Scientist: The target is a tyrosine-type recombinase/integrase from Lactobacillales: MWVVPLENGKFKFTERYKDDLTGKTKYASVTLTSKSKQAEKKAISILNNKIEEKENKTTIKELRFHDVLDEWFNGHSKTIRSSSIVSTKSIIKIVKDKVDKDVLISRMDVRYMQNLMNELDYSNSYLTHIKSIFNSVFDYAEKINAIANSPMPKVKINYKAKSLEDYKSTSEKYLTVDEAENLISALKSSKRVIHCGYLAEFLYLTGARYNEAAILTEGDFDFDNNTVYISGTLDRTKGYKNAIKGPTKTAQSTRVVQLTTRTMTVVKEVIEFNKLMKLARPSYADNGFIFTTKNGVPIANNAFNITCKRIAKEIGIDKTISSHIFRHTHISILAENREPMKAIMQRVGHADERITNEIYTHVTQNMKETMLHNLEKQGF

The starting design is a 63-residue minibinder: MTIEELRELYRNFSDEKKEKLRKAYYEDREEFYRLVIEIAREYKDEESAPFMLLIFKKEIEAE

Modelled complex:
Amino acid sequence: MWVVPLENGKFKFTERYKDDLTGKTKYASVTLTSKSKQAEKKAISILNNKIEEKENKTTIKELRFHDVLDEWFNGHSKTIRSSSIVSTKSIIKIVKDKVDKDVLISRMDVRYMQNLMNELDYSNSYLTHIKSIFNSVFDYAEKINAIANSPMPKVKINYKAKSLEDYKSTSEKYLTVDEAENLISALKSSKRVIHCGYLAEFLYLTGARYNEAAILTEGDFDFDNNTVYISGTLDRTKGYKNAIKGPTKTAQSTRVVQLTTRTMTVVKEVIEFNKLMKLARPSYADNGFIFTTKNGVPIANNAFNITCKRIAKEIGIDKTISSHIFRHTHISILAENREPMKAIMQRVGHADERITNEIYTHVTQNMKETMLHNLEKQGF
Amino acid sequence: MTIEELRELYRNFSDEKKEKLRKAYYEDREEFYRLVIEIAREYKDEESAPFMLLIFKKEIEAE
Repeated sequence: MWVVPLENGKFKFTERYKDDLTGKTKYASVTLTSKSKQAEKKAISILNNKIEEKENKTTIKELRFHDVLDEWFNGHSKTIRSSSIVSTKSIIKIVKDKVDKDVLISRMDVRYMQNLMNELDYSNSYLTHIKSIFNSVFDYAEKINAIANSPMPKVKINYKAKSLEDYKSTSEKYLTVDEAENLISALKSSKRVIHCGYLAEFLYLTGARYNEAAILTEGDFDFDNNTVYISGTLDRTKGYKNAIKGPTKTAQSTRVVQLTTRTMTVVKEVIEFNKLMKLARPSYADNGFIFTTKNGVPIANNAFNITCKRIAKEIGIDKTISSHIFRHTHISILAENREPMKAIMQRVGHADERITNEIYTHVTQNMKETMLHNLEKQGF
Repeated sequence: MTIEELRELYRNFSDEKKEKLRKAYYEDREEFYRLVIEIAREYKDEESAPFMLLIFKKEIEAE
């Protein structure tokens, strides 16, 4: 440190330091009214603080949450599949709508984040995805020293709608035979939604998943042996018109399913229907899929669920309706027929063992209670 | 055309036309498809052809 007298009678204290980013020698200075030992000690303190601040210029406490989110996503999107990019963008839109553009990421503490998560009115699946995105953004913010510690480890999802839905009776997770037949009949009675009726009936008769059925082609069926080969799931990341068959989640989800005469009749009827629809519509996407819209593209899961919910409500079914209910109903029928659990799993695929076992146990438990009641009634 | 209008359309066909459709349905399914498409074109409603197929098939099987 050195001192230079100024023309105004003041004294300029200067110290040199090495700039961490450039490696170049730089200077810090302070002007004081005296060159006394007391003033010298004060100058040393001020200059050391200035040098420390300049050496620690990477503080980013003023970063906006939206800017950190965009920075994170630009890097993250290069490392993930195209289907994951689309779903991630949807969640990012929700996140940006809920966090004001002026919010500083350093000010988003545990209380702020917990209140934000508690105010979200989305499905449990979306709540999980939203929290996952926040976790990743705050982890990135910690990595770049925008924050000292992520608030997200102490933030919990309150699954209020999940807790109510989780205590629904297992019998509400599948249809009775009468309910299923009435719903399928109603779907098939309308020109506008008959395509959903074909898909619903196929799911009901086979226990297939929506994604497995949506990609079936005529070549997947053996019309001599009445079987269907299930080996893939729908990949629609490039839109439904360009939909392709993707792999199943496991090798045990690949299977051959025996088809009843009724199921073969449904398959043959929808193939005939599509043949004439293709002739009638120049825009028909001839990719060979069986369970399609009038344009020859696979039926969208969301559109299918909305249609089935609406028709079910119209005919007085008061249950939570999705494409899964037809598969669950098929499982319930097999359980009522006392088919072995292992055989059921081979037919419907192994990926949903918990729900399959829940339905099986529920149905077989009710049969045991009826058996005991009858024995007591008879005096045994 | 509505499903009920299509059903009435079939029921108002001559006995000769119904028998021609019935014969094609049971004996020559490709001819049946061709006849259904021709009818749809006559009514300038080719998009109803798949529904005509289903309705006429059901009416024929009920006879």

Where do they meet?

Colleague: Binder helices 3 and 4 lie against a target helix, with Tyr33, Val36, Ile37, Pro50, Leu53 and Leu54 covering a hydrophobic patch made of target Phe273, Leu276, Met277 and Leu279. Beside it, target Glu272 forms salt bridges with binder Arg29 and Lys57. Binder Phe51 and the N-terminus reach a second stretch, around target Lys191. Every structure and binding effect here is computed from a model of the interface, not measured.

Scientist: Call the best design at each step the parent. Is the Tyr33→Arg variant worse at binding than the starting parent?

Colleague: Yes, it is predicted to be far worse. Tyr33, on helix 3, hydrogen-bonds to target Glu272 and rests against it, Lys275 and Leu276. With arginine, no reliable bound structure emerges, so I can only infer that the aromatic ring is missed. Tyrosine stays.

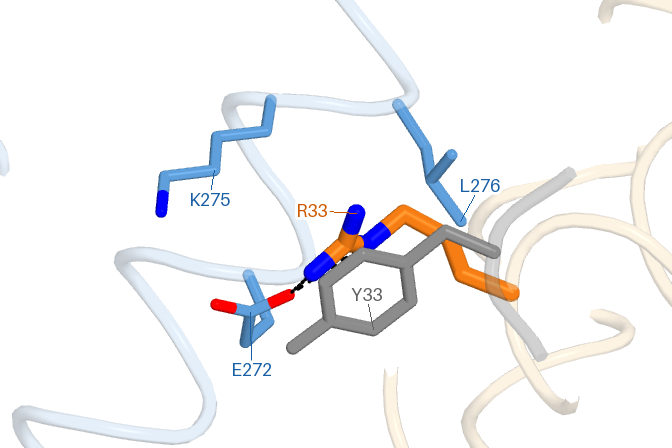
Tyr33→Arg, with the old side chain gray, the new one orange, and target Glu272, Lys275 and Leu276 blue. Each close-up shows one of several predicted models, with close polar atoms joined by dashes; only those that persist from model to model count as bonds in the text.

Scientist: What's the effect of Ile3→Gln on binding?

Colleague: Positive, by prediction. Ile3, on helix 1, leans on target Lys191, whereas glutamine only grazes Lys188 and Ser189. Elsewhere, helix 3 gains contacts with target Leu279 and Ala280, while salt bridges to Lys275 and Arg281 and a hydrogen bond to Lys191 disappear. A polar residue may suit this polar edge, though the benefit could be indirect. Gln3 is carried forward.

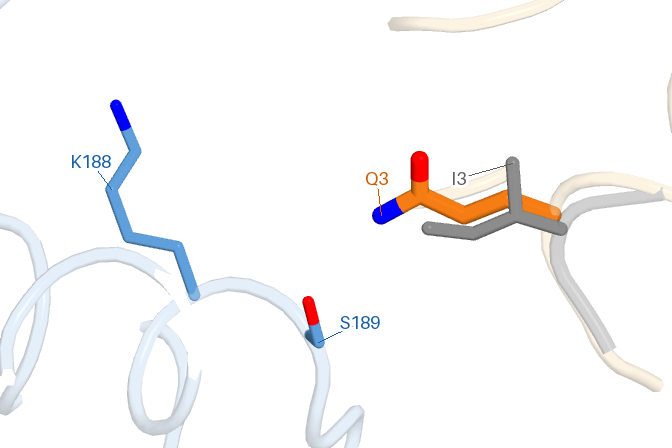
Ile3→Gln near target Lys188 and Ser189, with the old binder laid onto the new pose.

Scientist: Does Leu53→Val make this a better binder?

Colleague: No, a far worse one in the model. Leu53, on helix 4, sits against target Glu272 and Leu276, and the valine variant cannot be placed with confidence. Valine is shorter and less comfortable in a helix, so it may leave a gap or unsettle helix 4. The parent keeps leucine.

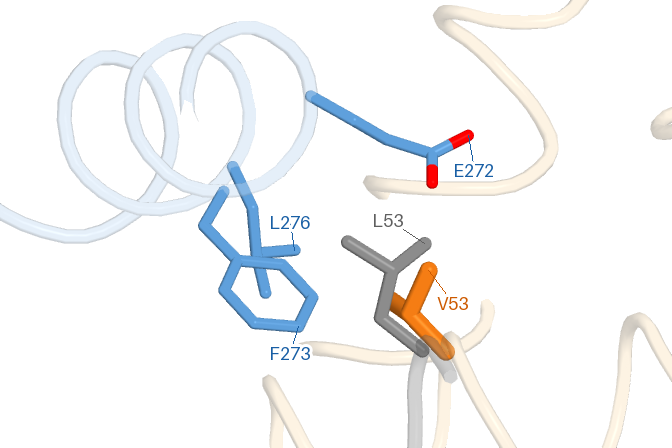
Leu53→Val beside target Glu272, Phe273 and Leu276.

Scientist: Describe how the Tyr33→Trp variant binds compared with the parent.

Colleague: It is expected to bind more weakly. Tryptophan keeps the hydrogen bond to target Glu272 and the packing against Glu272, Lys275 and Leu279, and it also touches Leu276. Those contacts don't explain the loss, though the larger ring may fit less easily. The swap is dropped.

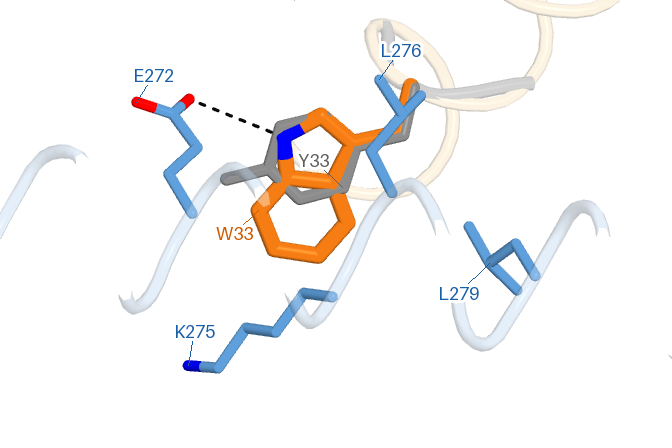
Tyr33→Trp among target Glu272, Lys275, Leu276 and Leu279.

Scientist: Is the Ala49→Leu variant worse at binding than the parent?

Colleague: No, it is predicted to be better. Alanine, on helix 4, scarcely reaches target Leu276 and Met277, while leucine settles against both, probably filling spare hydrophobic space. Binder Pro50 also gains contact with target Ile194, and Leu53 with Phe273, although Leu54 leaves Glu269. This becomes the parent.

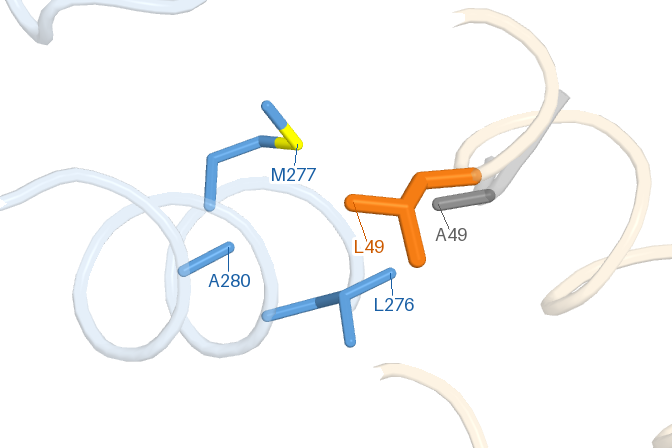
Ala49→Leu with target Leu276, Met277 and Ala280.

Scientist: What's the effect of Glu47→Asp?

Colleague: Neutral, as computed. This loop glutamate touches target Lys191 and forms a salt bridge with Arg192. The shorter aspartate keeps only the Lys191 contact, which suggests the bridge contributes little. Glu47 remains.

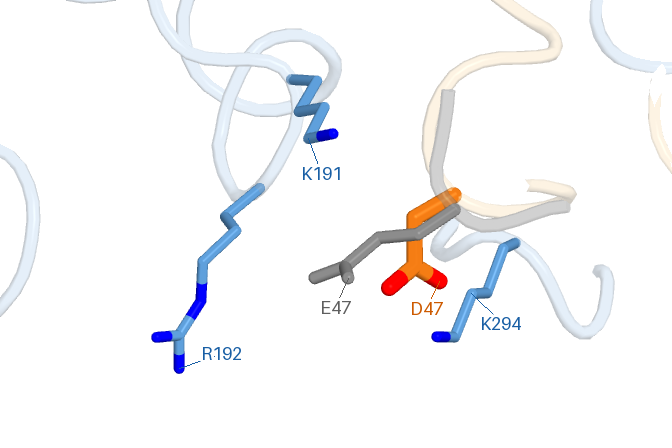
Glu47→Asp near target Lys191, Arg192 and Lys294.

Scientist: With Gln3 and Leu49 in place, does Tyr33→Arg make a better binder?

Colleague: No, the prediction is a worse one. Arginine turns the hydrogen bond with target Glu272 into a salt bridge and still lies along Lys275 and Leu276, but loses Leu279. Binder Glu30 loses Leu279 too, and Lys57 gives up its own bridge to Glu272. The swap seems to trade one charge pair for another while sacrificing packing, and it is not kept.

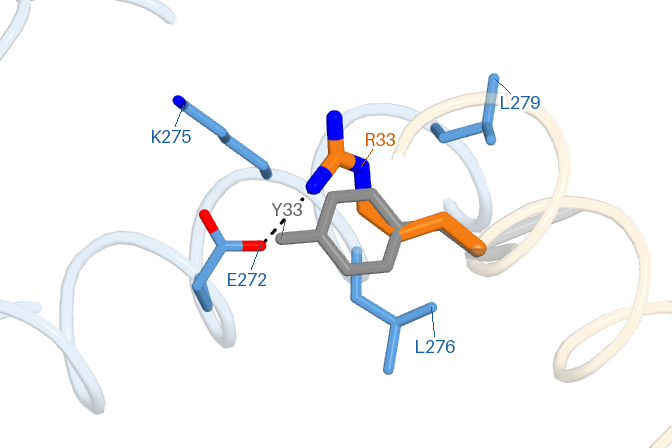
Tyr33→Arg with target Glu272, Lys275, Leu276 and Leu279.

Scientist: How does the Phe51→His variant bind compared with the parent?

Colleague: About as well, in the model. Phe51, on helix 4, covers target Ser189, Ser190, Lys191 and Ile194. Histidine lets go of Ile194 but hydrogen-bonds to the backbone of Lys188, while binder Ser48 loses its hydrogen bond to Lys191. The gains and losses may cancel, and the parent stands.

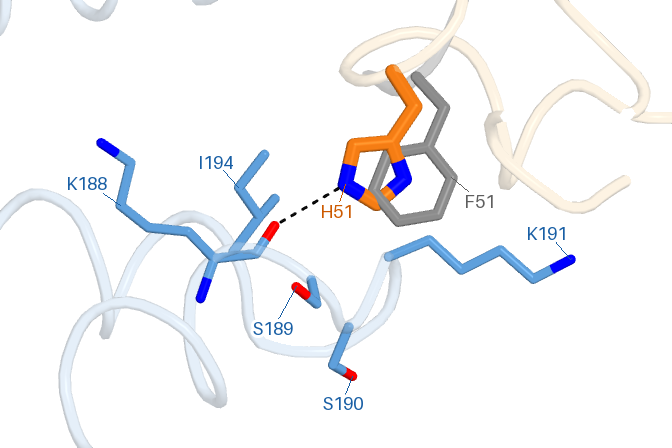
Phe51→His beside target Lys188, Ser189, Ser190, Lys191 and Ile194.

Scientist: Is the Leu49→Trp variant worse at binding?

Colleague: Yes, its predicted binding is worse. Leucine contacts target Leu276 and Met277, whereas tryptophan meets Leu276, Leu279 and Ala280, and the binder shifts. Gln3 gains contact with target Ser189, and Ser48 with Lys191, but Tyr33 loses its hydrogen bond to Glu272 and its packing against Lys275. The space that suits leucine is probably too small for tryptophan. Leu49 stays.

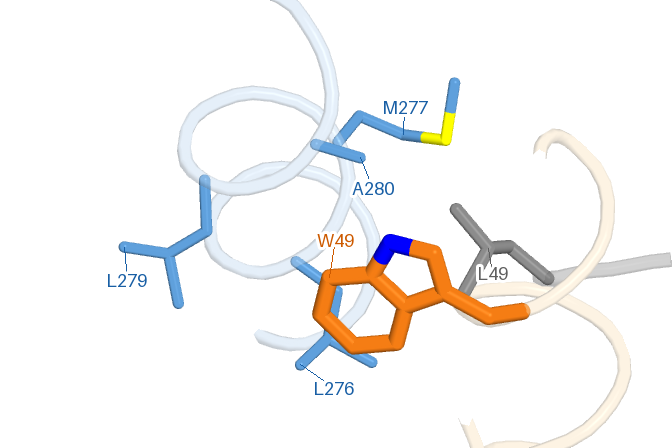
Leu49→Trp among target Leu276, Met277, Leu279 and Ala280.

Scientist: What does Tyr43→His do to binding?

Colleague: Neutral is the prediction. Neither side chain makes lasting contact with the target from this spot on helix 3. Binder Glu30 slips off target Leu279 at no apparent cost, and the parent is unchanged.

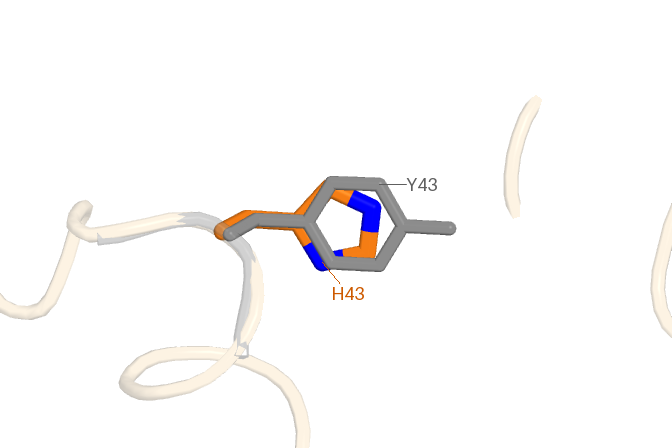
Tyr43→His, with no target residue near enough to be drawn.

Scientist: Does Phe51→Ile improve the binder?

Colleague: No, computed binding is about the same. Isoleucine holds on to target Ser190 and Lys191 but not Ser189 or Ile194. Binder Pro50 picks up target Met277, while Tyr33 and Ser48 lose their hydrogen bonds to the target. Position 51 apparently needs no aromatic ring, though the parent keeps Phe51.

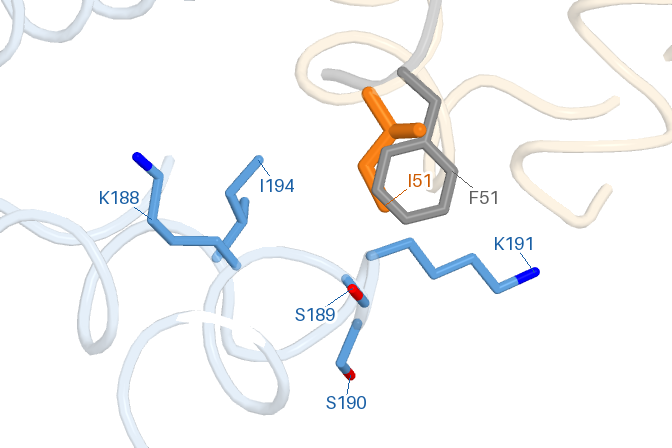
Phe51→Ile with target Lys188, Ser189, Ser190, Lys191 and Ile194.

Scientist: Describe how the Lys57→Arg variant compares with the parent.

Colleague: It is expected to bind much as the parent does. The salt bridge from this helix 4 position moves from target Glu272 to Glu269, which arginine also lies against, and binder Tyr33 loses its hydrogen bond to Glu272. Either glutamate seems an adequate partner. Lys57 is retained.

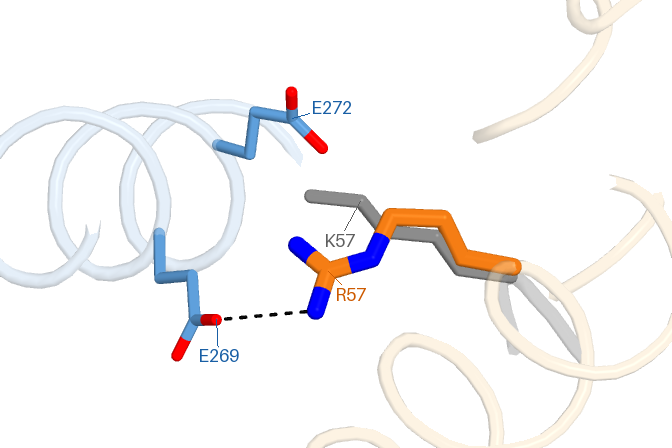
Lys57→Arg near target Glu269 and Glu272.

Scientist: Is the Pro50→Tyr variant worse at binding than the parent?

Colleague: No, it is modelled as better. Proline, early in helix 4, touches target Ile194 and Phe273. Tyrosine keeps both and extends to Met277 and Lys294. Its ring plausibly buries more of the target's surface, outweighing the lost hydrogen bond from binder Ser48 to Lys191. This step gives a new parent.

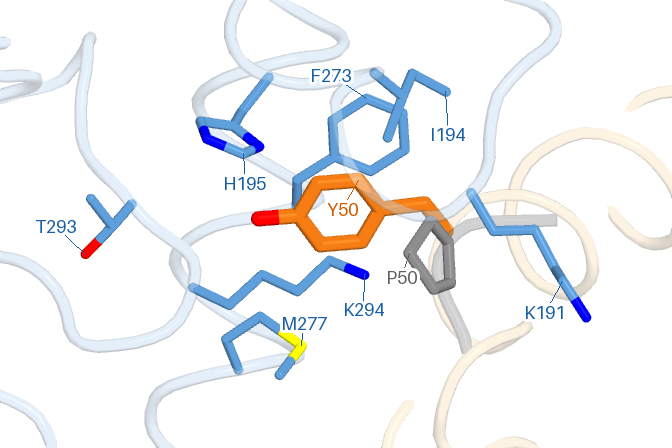
Pro50→Tyr among target Lys191, Ile194, His195, Phe273, Met277, Thr293 and Lys294.

Scientist: What's the effect of Lys57→Met?

Colleague: Neutral, by prediction. Methionine gives up the salt bridge with target Glu272 and simply rests against that residue. Since lysine, arginine and methionine fare alike, a positive charge looks optional here. The swap is not carried forward.

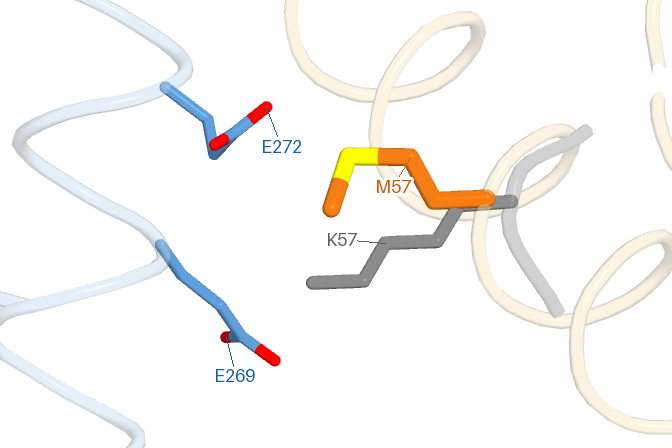
Lys57→Met beside target Glu269 and Glu272.

Scientist: With Tyr50 next door, does Phe51→His make a better binder?

Colleague: No, predicted binding is essentially no different. Histidine again exchanges contact with target Ile194 for a hydrogen bond to the Lys188 backbone, keeping Ser189, Ser190 and Lys191. The trade appears even with either neighbor, so Phe51 stays.

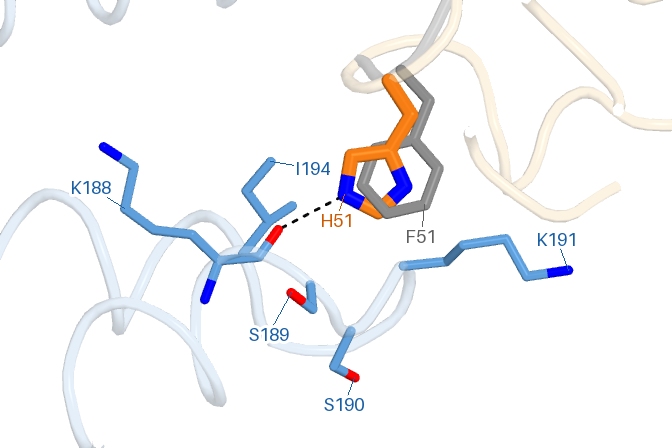
Phe51→His with target Lys188, Ser189, Ser190, Lys191 and Ile194.

Scientist: Which design is best overall?

Colleague: The one carrying Ile3→Gln, Ala49→Leu and Pro50→Tyr, which has a confidently modelled interface and is predicted to bind far better than the start: MTQEELRELYRNFSDEKKEKLRKAYYEDREEFYRLVIEIAREYKDEESLYFMLLIFKKEIEAE

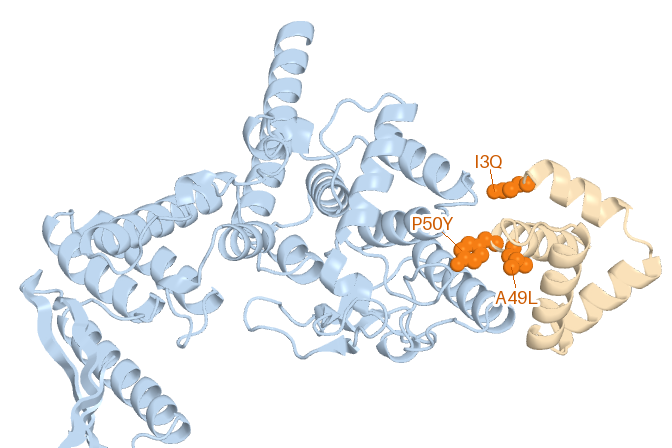
The whole final complex, with the target pale blue, the binder pale orange, and side chains that differ from the start as orange spheres.

Scientist: So what does this target want from a binder?

Colleague: The predictions favor well-fitted hydrophobic cover over target Phe273, Leu276, Met277 and Leu279. On helix 4, that means a medium-sized leucine at 49, a tyrosine at 50 spanning target Ile194 and Met277, and leucine's full reach at 53. On helix 3, it means tyrosine at 33, whose shape seems to matter more than its hydrogen bond, since the best design lacks that bond. Binder Val36, Ile37 and Leu54 complete the cover, though no swap tests them. At the polar edge, glutamine is favored over isoleucine at 3.

The rim looks more forgiving, accepting either acid at 47, phenylalanine, histidine or isoleucine at 51, and a long side chain, charged or not, at 57. What the predictions disfavor is disturbing the central fit: arginine or tryptophan at 33, valine at 53, and a residue as small as alanine or as bulky as tryptophan at 49.